The binder covers a broad surface of a staphylococcal Activator of Hsp90 ATPase homologue 1/2-like C-terminal domain-containing protein. This surface spans strands, helices and loops, with aromatic and aliphatic side chains lying among acidic residues and glutamines. All structures and binding changes described here come from computation, not experiment.

Target sequence: MAIQYAKDQSGVYQTINLKIKSNAHSIFDYLSTTEGIQQWFPQLAFQERVEGGKMLFHLDDSEDLEMRITHFEANKRIGFTWDIGKVKFELYEHQSYVELIFYEYLPFEFPHITLDFAGWQFQTESIKNIAETGKPLEQQDCDFEAKKTEIEASLAVI

Starting design, a 74-residue minibinder: QLSLGFYFFAKNPELWILVMKRLRKRKEEEEEEEEEDDEESRRRRRGRGAYRLSDVLEVAYEVVLKLQKEEEEN

Co-folded model of the target and the binder:
Amino acid sequence: MAIQYAKDQSGVYQTINLKIKSNAHSIFDYLSTTEGIQQWFPQLAFQERVEGGKMLFHLDDSEDLEMRITHFEANKRIGFTWDIGKVKFELYEHQSYVELIFYEYLPFEFPHITLDFAGWQFQTESIKNIAETGKPLEQQDCDFEAKKTEIEASLAVI
Amino acid sequence: QLSLGFYFFAKNPELWILVMKRLRKRKEEEEEEEEEDDEESRRRRRGRGAYRLSDVLEVAYEVVLKLQKEEEEN
Repeated sequence: MAIQYAKDQSGVYQTINLKIKSNAHSIFDYLSTTEGIQQWFPQLAFQERVEGGKMLFHLDDSEDLEMRITHFEANKRIGFTWDIGKVKFELYEHQSYVELIFYEYLPFEFPHITLDFAGWQFQTESIKNIAETGKPLEQQDCDFEAKKTEIEASLAVI
Repeated sequence: QLSLGFYFFAKNPELWILVMKRLRKRKEEEEEEEEEDDEESRRRRRGRGAYRLSDVLEVAYEVVLKLQKEEEEN
């Protein structure tokens, strides 16, 4: 897993690169269908699976938040809004693996940027584990406070 | 040990109940601070003031960090 950070005048970027021993169609199903995405992100659901389509973030029985699909290209690309920020996955198929590139952009006013970056680092590894083994990550030693500290240090020097 | 990435996006209903309870309490306190506003201003904010994803995530992270700290102290 390779991770890169950048800043602009309004916010910060996280880019995560993974090699996944699977195929693009299988990985894309985990990213772009309600049944697939809920294997690693149970609160998310799709209403319309097209660019501009609606997604839901389930809070409880009576309350959902709305999100929008910003990019949708079968087996290649899906992106969606993330509150005032955004995320995007790109898939590049090679002979023996698929390269997954995850992009995240958060404006500076997004609360707890470093914890959200850490959360997506864990989630992208969980996607890799599901695609390769059929099971999400069950690692219980992820220390988000330690990850937050490391990310803060990285952002401070860029 | 608690997998924080799992519980942030989790299937654990007890954790999510705590997150929602704290989120609702935070919303109630916000409304109390605005109680001297006129009724129309409060009504407009409630109509727009559904939870934002960033507020949900902030509360979820706070709950998760608190639980992790309590585990480390045991």

Each mutant is built on and compared with the working design, the best so far. Swaps always refer to binder residues.

## Mutant 1

The predicted effect of G5S+L53I is stronger binding. S5, in the N-terminal loop, reaches target F122, whereas glycine only grazed F144. On helix 4, I53 keeps the contacts with target F57 and W82 and the backbone hydrogen bond to D83, but trades L65 for M67. The branched side chain may suit this hydrophobic patch, though the pose also shifts and neither swap is isolated. Both enter the working design.

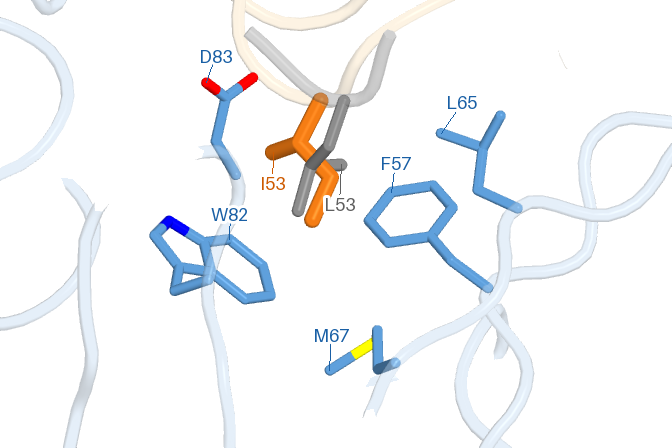
L53I near target F57, L65, M67, W82 and D83, with the old side chain gray, the new one orange and target residues blue. Here and below, any dashes link polar atoms that lie close in one sampled model; only those that persist from model to model count as bonds in the text.

## Mutant 2

L4I+R52Q is predicted to impair binding. Residue 4 moves from target Q139 to F144. R52, in the loop before helix 4, forms a salt bridge with target D83 that neutral glutamine cannot replace, a plausible source of the loss.

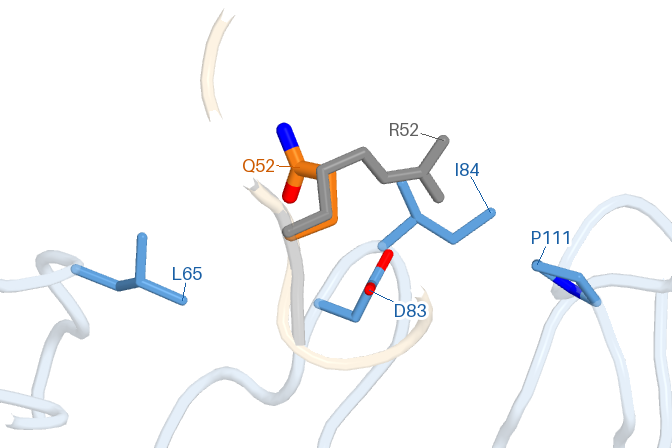
R52Q with target L65, D83, I84 and P111.

## Mutant 3

If the binder undergoes M20R+L57F, the complex is expected to form far less readily. No reliable pose emerges. M20 on helix 2 normally rests on target L59, and L57 on helix 4 against target F110, L115 and D116. A charge at the first site or a bulky ring at the second could disrupt this packing.

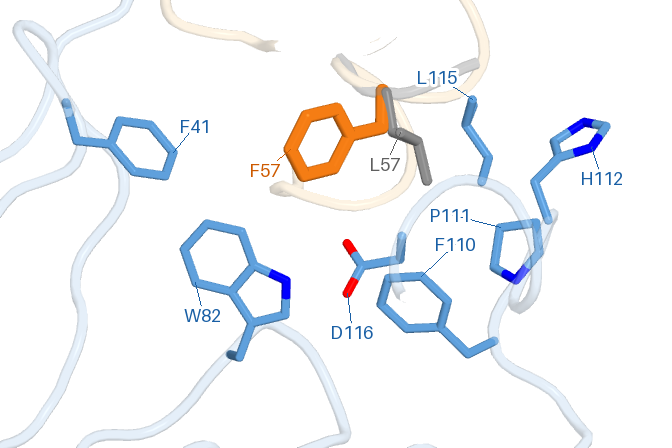
L57F with target W82, F110, L115 and D116.

## Mutant 4

The binder is altered by F8E+L57A, and its predicted grip is greatly loosened. Again the pose is too uncertain to interpret. Alanine presumably leaves the space of L57 unfilled, while glutamate replaces a helix 1 ring that lay against target Q139.

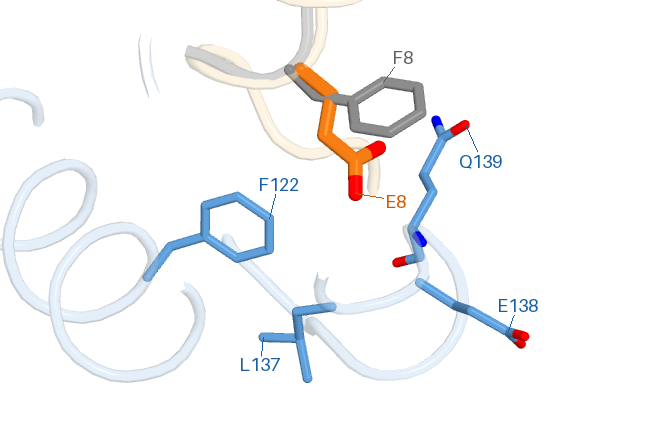
F8E with target F122, L137, E138 and Q139.

## Mutant 5

K11R+Y51L is expected to strengthen binding. R11 on helix 1 retains target P42 and adds P136, perhaps because its flat guanidinium group packs well against proline. L51 only brushes target L59 and E63, where tyrosine packed, so that loop ring appears dispensable. Both swaps are carried forward.

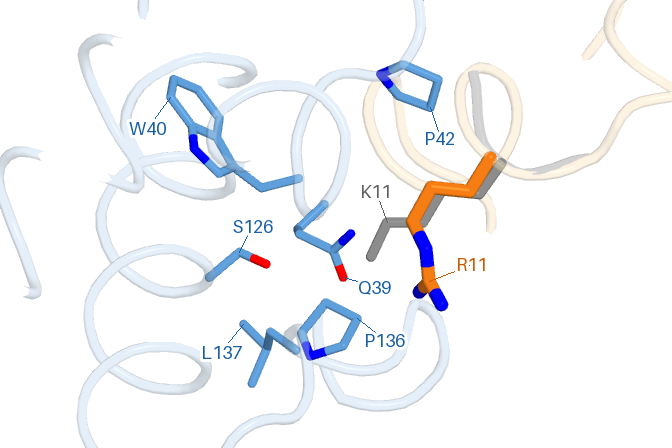
K11R with target Q39, W40, P42 and P136.

## Mutant 6

F8Y+L57Y brings a large predicted impairment. Y8 meets target Q139 just as phenylalanine did. Y57 keeps target L115 and D116 but loses F110, and neighboring binder E58 loses its hydrogen bond to target H112. The ring at 57 may fit poorly enough to disturb helix 4.

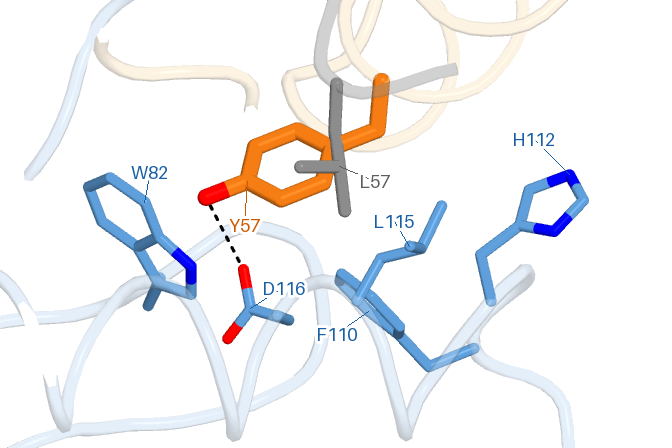
L57Y with target F110, H112, L115 and D116.

## Mutant 7

With F6M+F8Y, the complex is predicted to form about as readily as before. M6 gives up the contact with target F41, while Y8 touches target E138 as well as Q139. Unless these effects cancel, F8Y is tolerated, which points to L57Y as the problem in mutant 6. Neither swap is kept.

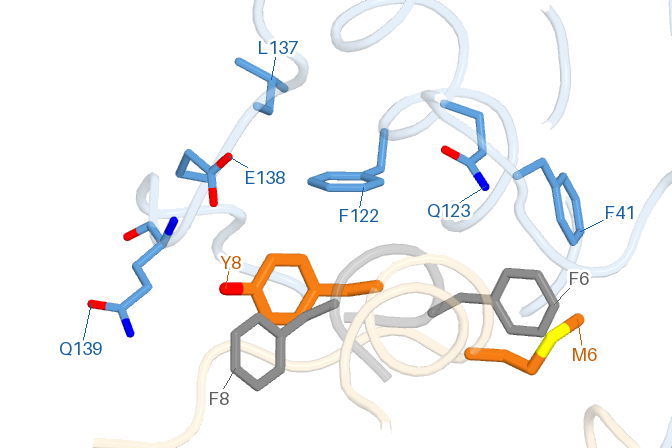
F8Y and F6M with target F41, E138 and Q139.

## Mutant 8

The swaps Y7L+R24K loosen the modelled grip. L7 on helix 1 leaves target F122 for a site including F41, W82 and W120. K24 on helix 2 keeps the charge of arginine but loses its salt bridges to target D60 and E63. Either change could be responsible, and the new hydrophobic contacts bring no net benefit.

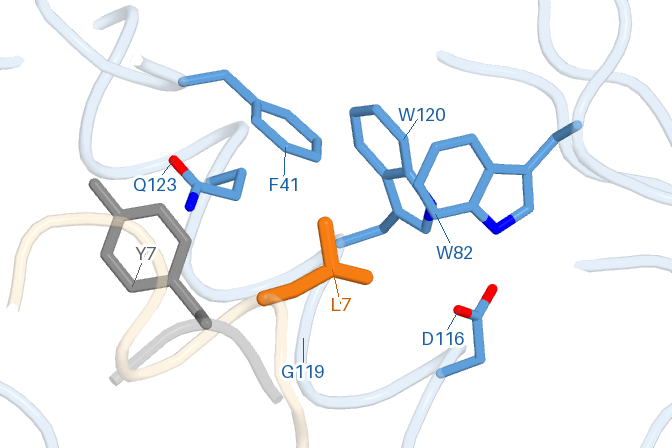
Y7L with target F41, W82, W120 and Q123, the old binder overlaid on the new pose.

## Mutant 9

The computed effect of L51K+L65W is weaker binding. Residue 51 remains marginal, and binder residue 65, on helix 4, has no stable contact before or after. Local contacts do not explain the result, although elsewhere binder R24 loses its salt bridge to target E63 and L57 its contact with target D116.

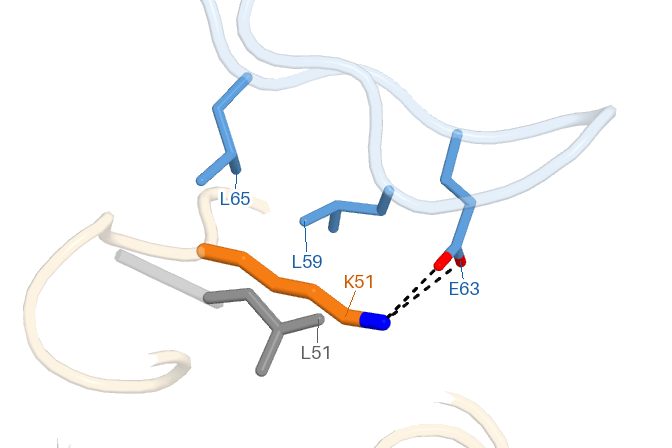
L51K with target L59, E63 and L65.

## Mutant 10

R24Q+L57W is expected to impair binding severely. Q24 cannot form the salt bridges to target D60 and E63. W57 loses target F110 and scarcely reaches L115 and D116, and binder E58 again loses its hydrogen bond to target H112. Alongside the other swaps at 57, this suggests a site sized for leucine.

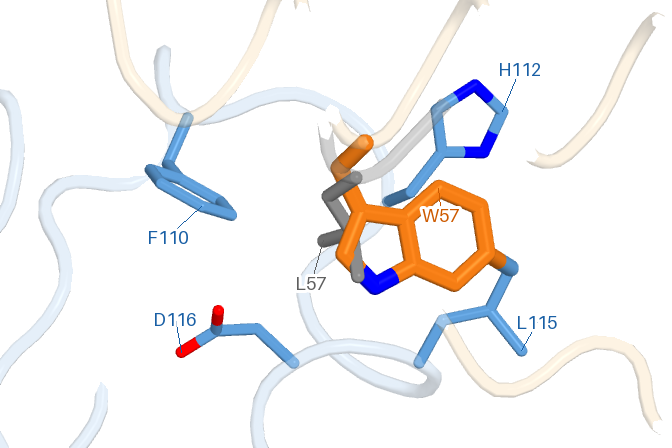
L57W with target F110, H112, L115 and D116.

## Mutant 11

If the binder undergoes R24K+S54Y, the complex is predicted to form much less readily. S54 on helix 4 hydrogen-bonds to target D83 through both backbone and side chain. Tyrosine packs there but makes neither bond, and the salt bridge from binder R52 to target D83 also disappears. K24 again makes no stable contact, though binder K27 picks up target E63. The loss exceeds that of mutant 8, which shares R24K, suggesting that 54 needs a small polar residue.

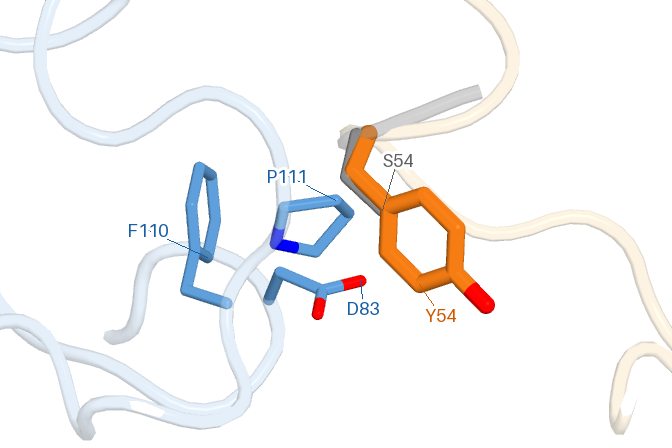
S54Y with target D83, F110 and P111.

## Mutant 12

The binder is altered by S3Q+S5T, leaving its computed grip about as it was. Residue 3 loses hydrogen bonds to target Q139 and the C142 backbone, and residue 5 eases away from target F144. These loop contacts seem to contribute little in this pose. The working design is unchanged.

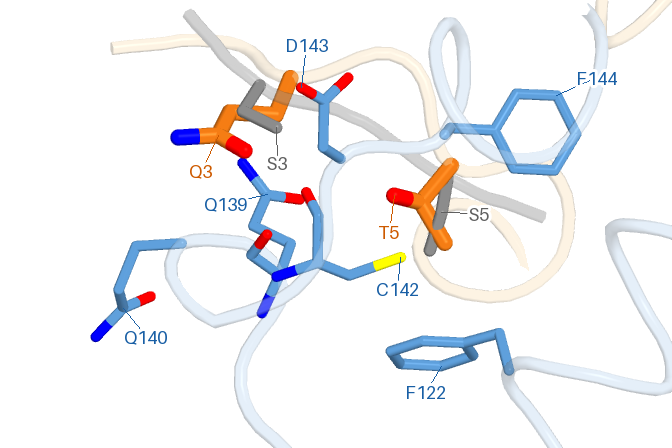
S3Q and S5T with target Q139, C142 and F144.

## Mutant 13

R24W+K27L is predicted to make binding neither stronger nor weaker. W24 replaces the salt bridges with packing on target L59, D60 and E63 and a hydrogen bond to D60, while residue 27 has no stable contact either way. Positive charge at 24 thus seems replaceable if the side chain still engages this patch. The pair is not adopted.

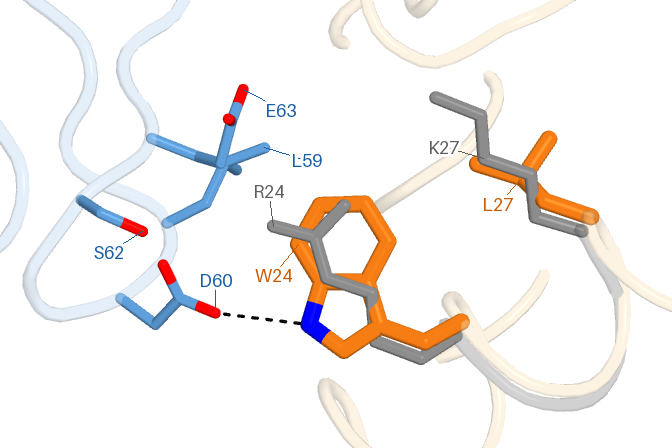
R24W and K27L with target L59, D60 and E63.

## Mutant 14

A10R+R52G brings a predicted impairment. R10 on helix 1 meets target P42, but the backbone hydrogen bond to target Q43 is lost, as is binder R11's contact with P42. G52 removes the salt bridge to target D83, the same loss that accompanies the setback in mutant 2.

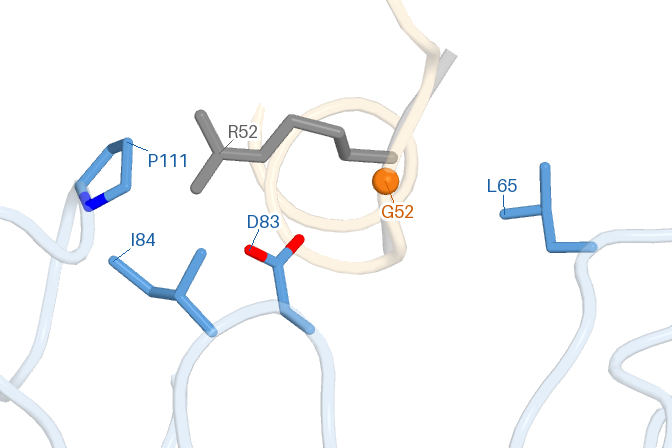
R52G with target L65, D83, I84 and P111.

## Mutant 15

With Y7A+A10L, the complex is expected to form more readily. A7 sits against target W40, and its backbone hydrogen-bonds to Q123. L10 keeps the backbone bond to target Q43 and adds packing on F41, P42 and Q43. The pose shifts, bringing binder L2 onto target Q140 and D141 and pairing the S3 backbone with that of Q140. Moving bulk from 7 to 10 may seat helix 1 better. Both swaps join the working design.

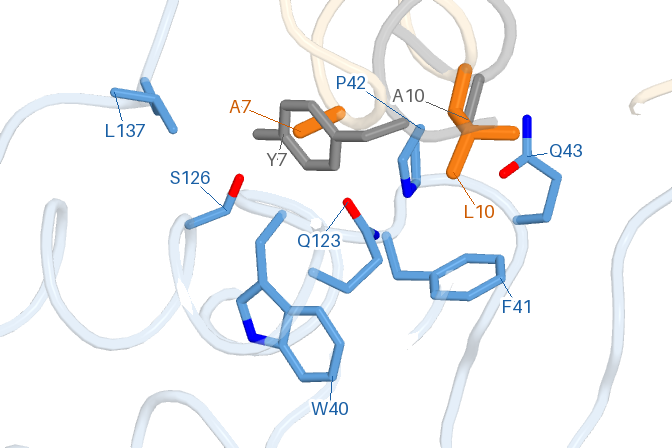
Y7A and A10L with target W40, F41, P42, Q43 and Q123.

## Mutant 16

The swaps W16F+E28A loosen the predicted grip. W16 on helix 2 packs against target Q43 and F57 and donates a hydrogen bond to the L59 backbone. Phenylalanine lacks the indole NH and trades F57 for L59. The pose shifts, and binder L2 and S3 lose target Q140. Residue 28 has no stable contact, making W16F the likelier cause.

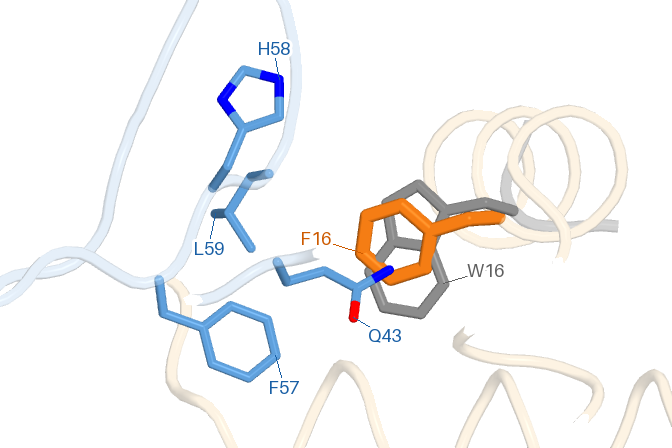
W16F with target Q43, F57, H58 and L59.

## Mutant 17

The expected effect of W16F+V64M is weaker binding. F16 again loses target F57 and the bond to L59, and the same N-terminal contacts lapse. On helix 4, M64 only skims target F144, where valine packed. That may add to the cost, but the repeated pattern implicates the missing tryptophan.

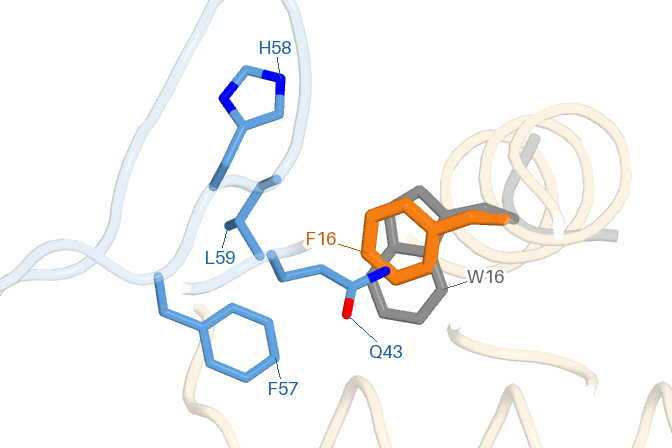
W16F beside target Q43, F57, H58 and L59.

## Mutant 18

S3N+L10A causes a large computed impairment. In a shifted pose, N3 loses both of serine's hydrogen bonds to the target Q140 backbone, and binder S5 leaves target L137. A10 retains the backbone bond to target Q43 but none of leucine's packing on F41, P42 and Q43.

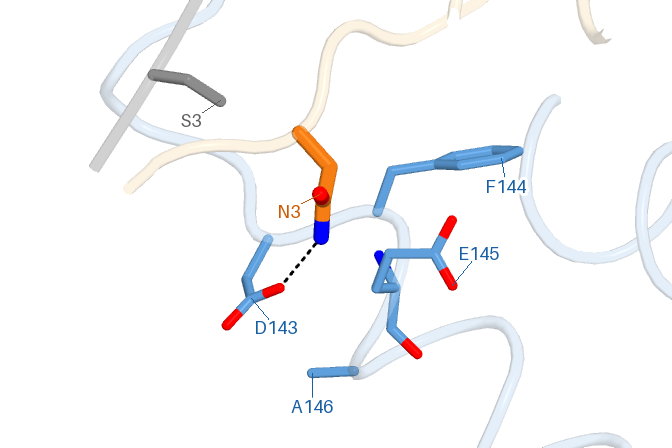
S3N with target D143, F144 and E145, the old binder overlaid on the new pose.

## Mutant 19

If the binder undergoes S3N+R22Q, the complex is expected to form less readily. The pose shifts, and N3 bonds to the backbone of target C142 instead of Q140. Residue 22 on helix 2 has no stable contact either way. Serine therefore seems to matter in this working design, unlike in mutant 12, and the steeper loss in mutant 18 suggests that L10 matters too.

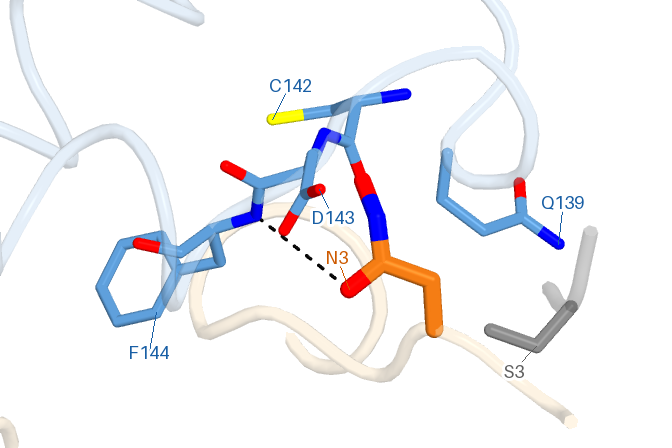
S3N with target Q139, C142, D143 and F144, the old binder overlaid on the new pose.

## Final design

Mutant 15 is the best overall, carrying G5S+Y7A+A10L+K11R+Y51L+L53I. It is predicted to bind far better than the starting design, with a confidently modelled interface.

Final sequence: QLSLSFAFFLRNPELWILVMKRLRKRKEEEEEEEEEDDEESRRRRRGRGALRISDVLEVAYEVVLKLQKEEEEN

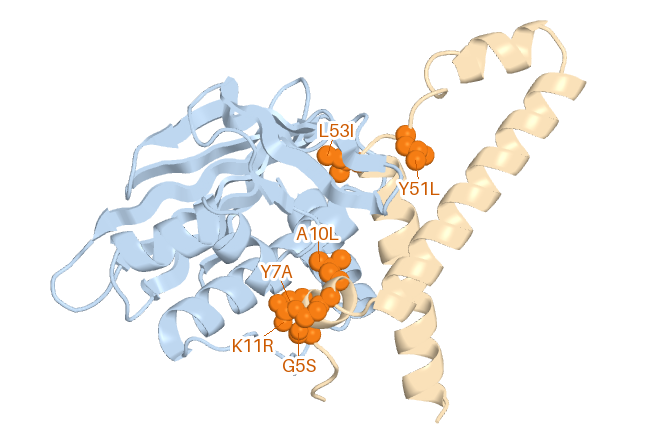
The final complex, with the target pale blue, the binder pale orange and side chains that differ from the start as orange spheres.

Because the swaps come in pairs, preferences at single positions are inferences. On and just before helix 4, the predictions favor a branched hydrophobe at 53 against target F57 and M67, with R52 and a small, hydrogen-bonding S54 engaging target D83. They favor leucine at 57, which finally rests on target W82. Every mutant with alanine or an aromatic there fares much worse.

On helix 2, they favor W16, which combines packing with a bond to the target L59 backbone, and arginine or tryptophan at 24 to reach target D60 and E63. On helix 1, the preferred combination is a small residue at 7, leucine at 10 against target F41, P42 and Q43, and arginine at 11 by target P42 and P136. Serines at 3 and 5 let the N-terminal loop bond to the target backbone between L137 and Q140.

The predictions argue against resizing residue 57, putting bulk at 54, removing the charge at 52, shortening 24 to lysine or glutamine, losing the indole at 16 and, in the final pose, shrinking 10 or placing asparagine at 3.